Scientist: The target is a DUF5333 domain-containing protein from a Paracoccaceae bacterium: MKFLIIMAVTCSVSISCASGKPLLIENDKIWSKLLEISVANKITEECESIDARKIKGLFALLAIKNEAAQLGYTEVEIKEFIGNKENQEKLENDTDIYLTDNGVDLNKGATFCKFGRLEINKESIIGSLLRTK

The starting design is a 68-residue minibinder: DLIDELEKMEGEEFKKKFKKVIEKIGKETGNEKQAKEAIEVFEANGGEIKLPFSLSQLALLLSASAAQ

Backbone model:
């Protein structure tokens, strides 16, 4: 008995875009990439012996923008996501949580340096945005 | 090596060389679209790449893209 595969095609269309894309903040893949850049940035702010790779950081940020565009978000939607003050505050808070979860004491600059060097030696995504002076 | 050298540059030397080096590498690696986007952000920020990167830098890029 062949029941109508039309249902599957209709579901496909409904899932892909029409009924409200998930909010960008809910996309864990995009958010984790923003978080990695934010963590690298905080390390360079707190650790004088580590510099950011500013050009690699720029390309990483542009890659995130392009990923959101490929998912079907308009430039207006991406701009509103980026400009949202609550999203910026969440990213800052999540950055601090990430660092403390990895053994960084936010009041001790040396712990940022230790973590940054571990990430560089590990060749992690965070470490790829950093270099020792 | 060109990117590593550019990363170490500061001030007017960096501003002078950024566009040319990024265009060259974009052409050589087949990443011309990405190179163009990077240069657009750079120029929109007055010829600087400030760290920390902020979401405002990406917003400037989106404003420039919307004009196209």

Where do they meet?

Colleague: On a mostly helical target surface, where Ile55, Leu58, Phe59, Leu61 and Leu62 lie among charged residues such as Lys54 and Lys65. All the structures and outcomes here are computed, not measured.

Scientist: Binder Ala66, in helix 4, grazes target Glu75. Does A66H bind more tightly or more loosely than the starting design?

Colleague: Neither; it is predicted to bind about as well. Histidine rests against Glu75, apparently to little effect.

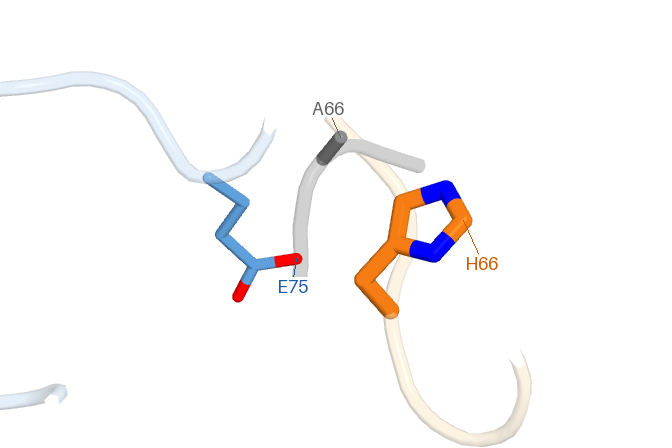
A66H beside target Glu75, with the old side chain gray, the new one orange and target residues blue. Dashes in these pictures mark polar contacts in a single prediction; some don't hold up in repeat predictions, and the text doesn't count them.

Scientist: Binder Leu55, in helix 4, contacts target Ile82 and Gln88. Is L55D beneficial, detrimental or neutral?

Colleague: Detrimental in the prediction, with no reliable pose. Aspartate probably loses nonpolar contact and puts a charge beside Ile82.

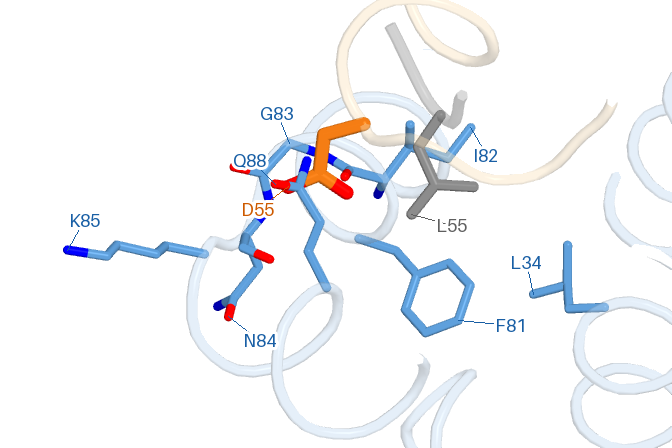
L55D overlaid on the earlier pose, near target Leu34, Ile82 and Gln88.

Scientist: Does L55F, at the same spot, bind better or worse?

Colleague: About the same, as modelled. The ring meets target Gln88 and Leu91 instead of Ile82. Binder Glu7 gains a salt bridge to target Arg131, while binder Pro52 leaves target Asn41. Hydrophobic character seems to matter more here than shape.

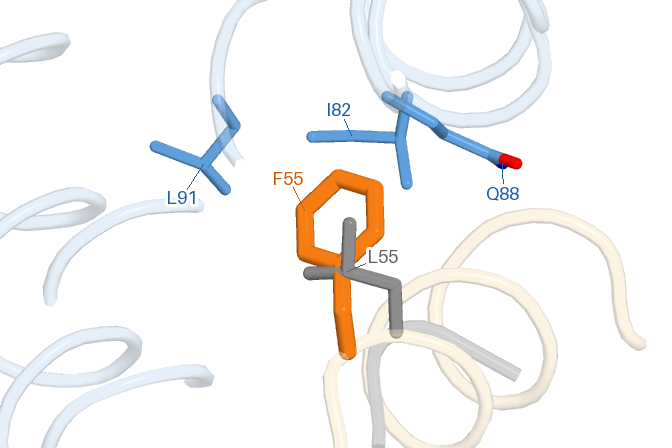
L55F with target Ile82, Gln88 and Leu91.

Scientist: Binder Phe18, in helix 2, leans on target Ile55. What does F18L do to affinity?

Colleague: It lowers predicted affinity and leaves the pose uncertain. Leucine may be too small to cover Ile55 as the ring does.

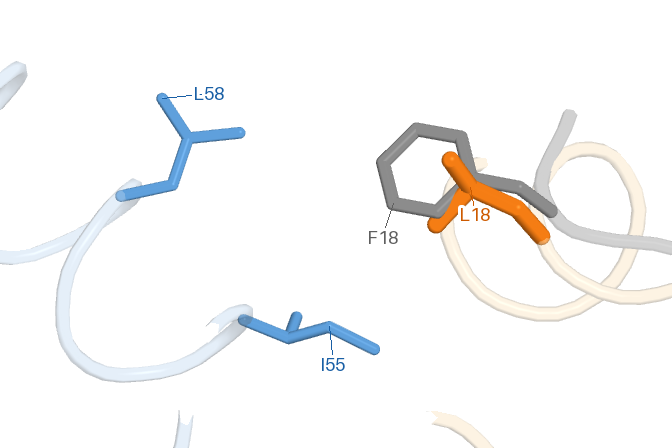
F18L overlaid on the earlier pose, near target Ile55 and Leu58.

Scientist: Any benefit from E7V/F18Y/E37D? Besides Phe18, that changes binder Glu7, in helix 1, which hydrogen-bonds to the backbone of target Lys54, Ile55 and Lys56. Binder Glu37, in helix 3, touches target Leu62, pairs with Lys65 and hydrogen-bonds to Asn66.

Colleague: None; it is a predicted liability, without a dependable pose. Valine lacks the carboxylate, tyrosine adds a hydroxyl near nonpolar surface, and aspartate has less reach. Any could be responsible.

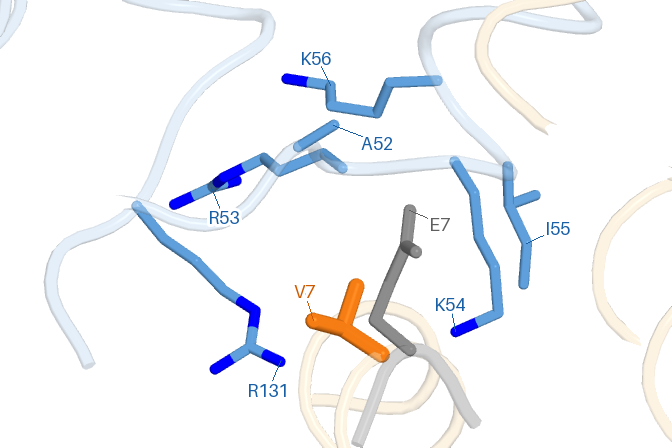
E7V overlaid on the earlier pose, near target Arg53, Lys54, Ile55 and Lys56.

Scientist: F14N/E37Q/S54A also changes Glu37. Binder Phe14, in helix 2, lies against target Lys54 and Ile55, and the binder's loop residue Ser54 brushes target Leu61. Tighter or looser?

Colleague: Looser, by prediction, and the placement is unclear. Losing the ring or the salt bridge could explain it, but the substitutions aren't separated.

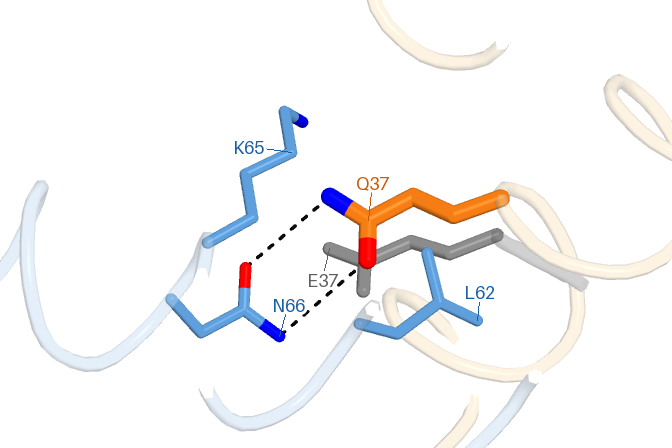
E37Q with target Leu62, Lys65 and Asn66.

Scientist: How would you label L6A/L58D/S63D? Binder Leu6, in helix 1, touches target Ile55. In helix 4, binder Leu58 contacts target Leu61 and Ile82, and binder Ser63 skims target Lys79.

Colleague: Predicted detrimental, with no convincing pose. A charge between nonpolar residues is one suspect, and reduced cover for Ile55 is another.

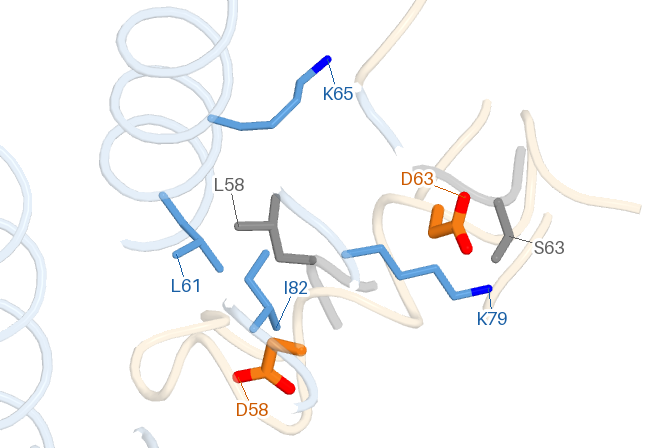
L58D/S63D overlaid on the earlier pose, near target Leu61, Lys65, Lys79 and Ile82.

Scientist: Binder Ile22, in helix 2, sits against target Phe59. Is I22L better or worse?

Colleague: Worse; predicted binding drops and no clear pose emerges. Leucine is just as large and nonpolar, so isoleucine's branching may be what fits.

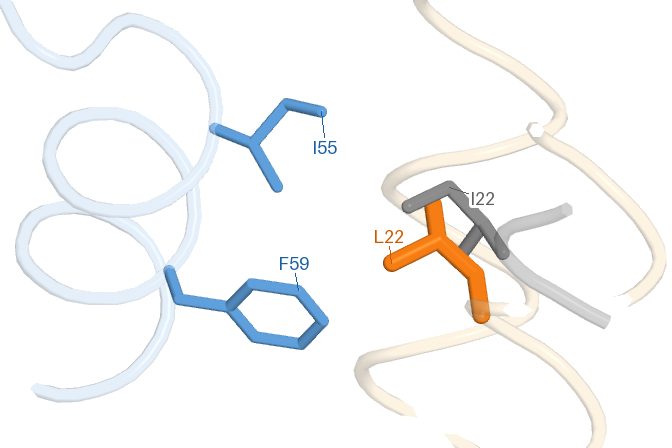
I22L with target Ile55 and Phe59.

Scientist: What does I22E do at that same contact?

Colleague: It also lowers computed affinity, again without a trustworthy pose. Glutamate changes the shape and presumably brings an unpaired charge against Phe59.

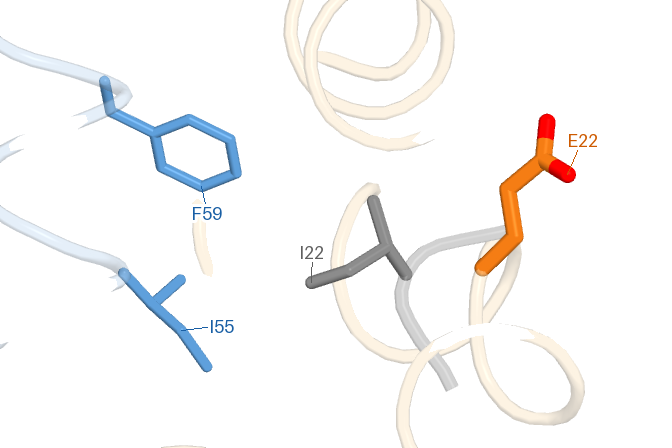
I22E with target Ile55 and Phe59.

Scientist: Any benefit from L51F/L58F/S65A? The binder's loop residue Leu51 touches target Ala52 and Lys54, its Leu58 meets target Leu61 and Ile82, and its Ser65, in helix 4, grazes target Lys65 and Glu75.

Colleague: No predicted benefit, no harm. Binder Phe51 additionally reaches target Ile37 and Gly57, binder Phe58 keeps the leucine's partners, and binder Ala65 makes no lasting contact. Gains and losses may cancel.

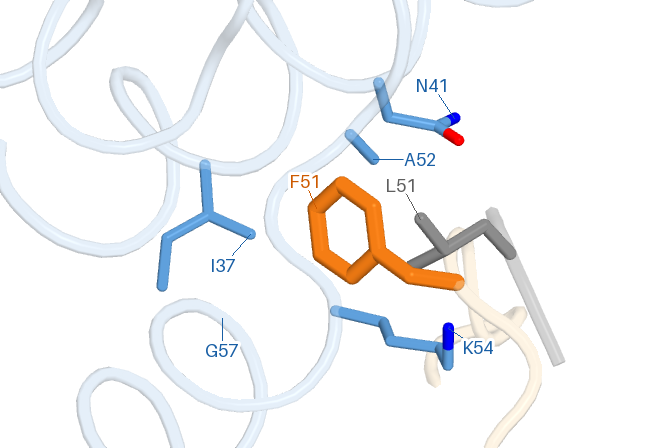
L51F with target Ile37, Asn41, Ala52, Lys54 and Gly57.

Scientist: The binder's loop residue Ile49 rests on target Lys54 and Leu58. Does I49Y bind more tightly or more loosely?

Colleague: More loosely in the prediction, with the pose in doubt. Tyrosine may be too bulky for that space.

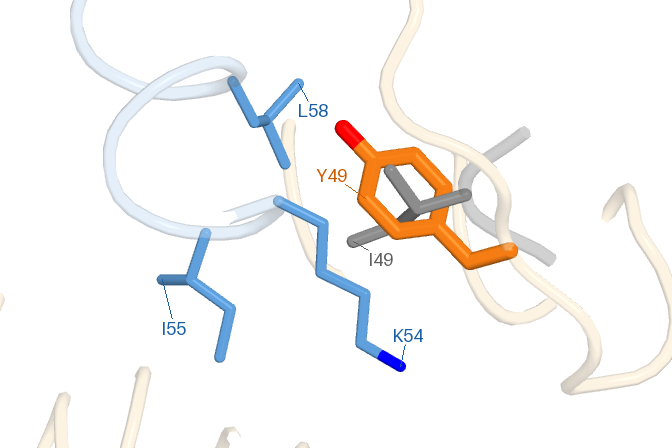
I49Y with target Lys54, Ile55 and Leu58.

Scientist: Which label fits L51F/F53S/A66L? Alongside Leu51 and Ala66, it changes the binder's loop residue Phe53, which contacts target Lys54, Gly57, Leu58 and Leu61.

Colleague: Strongly beneficial, as predicted, and it becomes the running best. Binder Phe51 now spreads across target Ile37, Ala40, Asn41, Ala52, Arg53, Lys54, Gly57 and Leu129. Binder Ser53 makes a backbone hydrogen bond with target Asn41, and binder Leu66 meets target Lys65, Glu75 and Lys79. Binder Leu55 gains target Asn87, while binder Pro52 loses its firm contact with target Asn41 and Glu45. Removing one ring may let the other settle deeper, though no substitution can be credited alone.

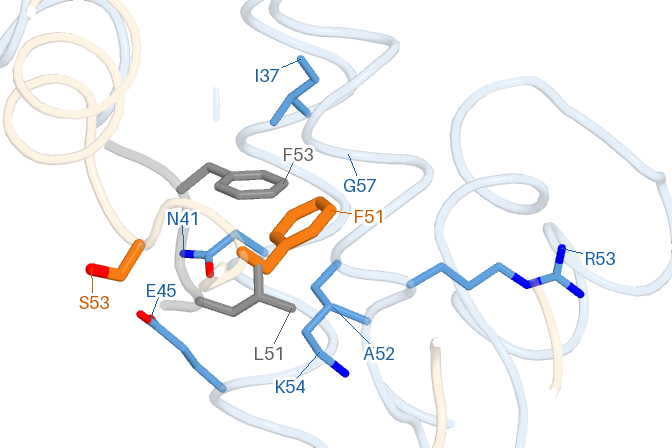
L51F/F53S with target Ile37, Asn41, Glu45, Lys54 and Gly57.

Scientist: On that design, binder Glu7 still bonds to the target backbone from Lys54 to Lys56. Is E7V alone better or worse?

Colleague: Far worse; predicted binding drops and no reliable pose remains. The carboxylate probably anchors the start of that target helix by accepting hydrogen bonds, which valine's side chain cannot do.

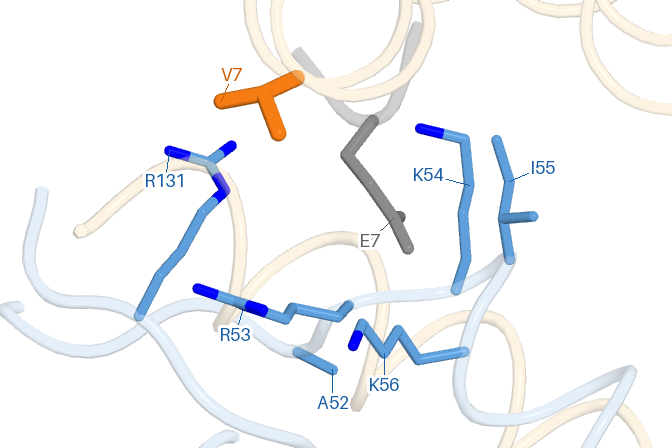
E7V overlaid on the earlier pose, near target Arg53, Lys54, Ile55 and Lys56.

Scientist: Binder Pro52, in the loop, now only brushes target Ile37 and Asn41. What does P52A do?

Colleague: Nothing meaningful; modelled affinity holds steady. Alanine just grazes Asn41, so proline's ring seems dispensable. The running best keeps proline.

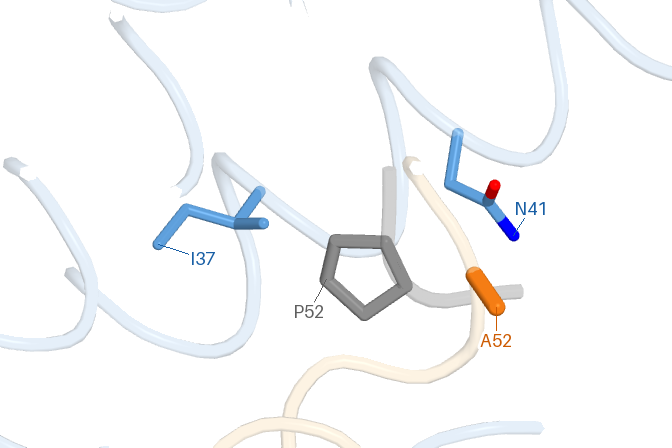
P52A with target Ile37 and Asn41.

Scientist: Binder Leu58 now contacts just target Leu61. Any benefit from L58A?

Colleague: Yes, a large predicted benefit, making this the running best. Alanine still touches target Leu61, while binder Ile3 leaves target Ile55 and binder Leu66 leaves target Glu75. Those contacts don't explain the gain. Perhaps, with the loop changed, a small nonpolar residue lets helix 4 sit closer.

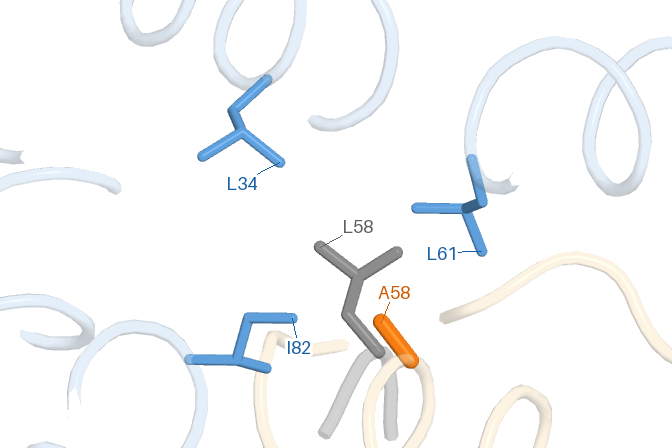
L58A with target Leu34, Leu61 and Ile82.

Scientist: Binder Leu61, in helix 4, lies against target Leu58. Does L61I tighten or loosen binding?

Colleague: It is predicted to loosen it. Isoleucine contacts target Leu61 instead. Binder Ile3 regains target Ile55 and binder Pro52 meets target Ile37 and Gly57, but binder Glu7 and Met9 lose backbone hydrogen bonds with target Lys54, and binder Phe51 loses target Ala40. The different branching may shift the whole binder.

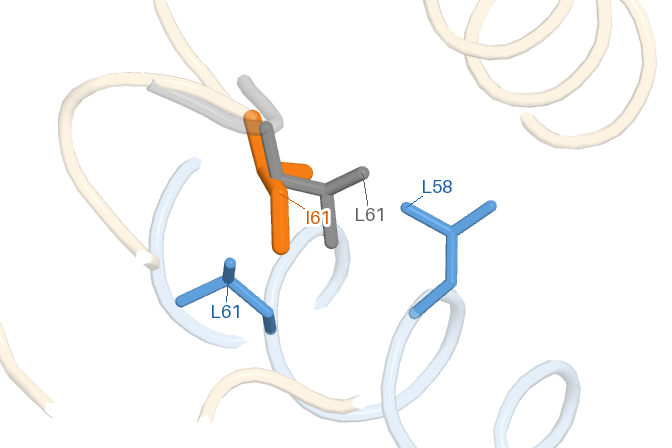
L61I with target Leu58 and Leu61.

Scientist: And the label for E7Y/Q34W/V41M? Besides Glu7 and its hydrogen bonds, it changes helix 3, where binder Gln34 skims target Phe59 and binder Val41 contacts target Leu58.

Colleague: Severely detrimental in the prediction, with no credible pose. Losing the carboxylate could suffice, judging by E7V, though the added bulk may contribute.

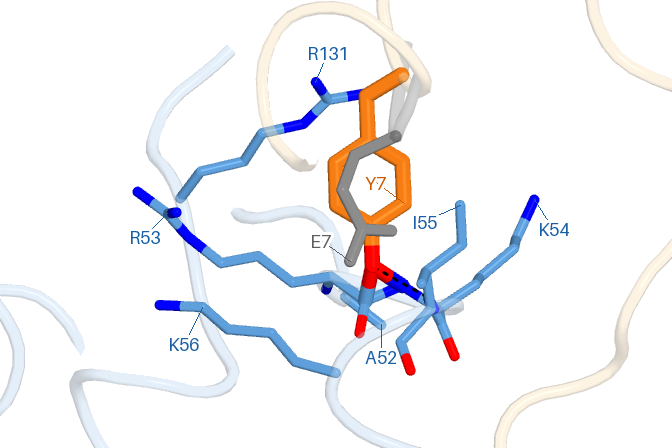
E7Y with target Arg53, Lys54, Ile55 and Lys56.

Scientist: Which design is best overall?

Colleague: The one carrying L51F/F53S/L58A/A66L, predicted to bind far better than the start, with a confidently modelled interface: DLIDELEKMEGEEFKKKFKKVIEKIGKETGNEKQAKEAIEVFEANGGEIKFPSSLSQAALLLSASLAQ

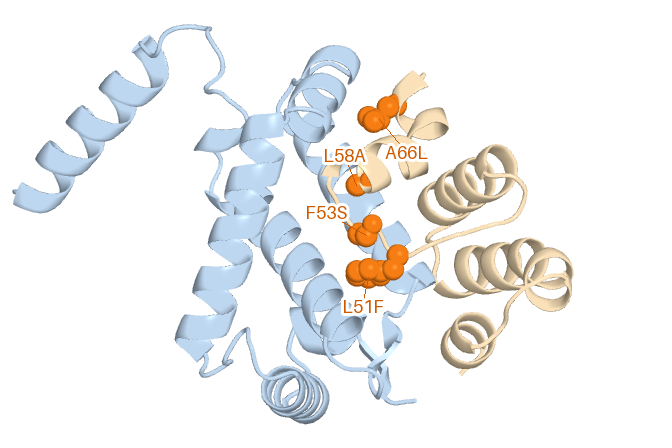
The final complex, with the target pale blue, the binder pale orange and the changed side chains as orange spheres.

Scientist: So what does this target want from a binder?

Colleague: The predictions favor glutamate at binder position 7, bonding to the target backbone from Lys54 to Lys56. They favor close nonpolar fits: binder Phe18 at target Ile55, binder Ile22 at target Phe59, and binder Ile49 and Leu61 at target Leu58. Binder Phe14 and Glu37 look worth keeping, though neither is changed alone.

They also favor binder Phe51, Ser53 and Leu66 as a set and, with those in place, a small alanine at 58. Binder position 55 accepts leucine or phenylalanine, and 52 accepts proline or alanine. They disfavor losing Glu7, putting acids at binder positions 22 or 55, adding bulk at 49, and even conservative swaps at 18, 22 and 61.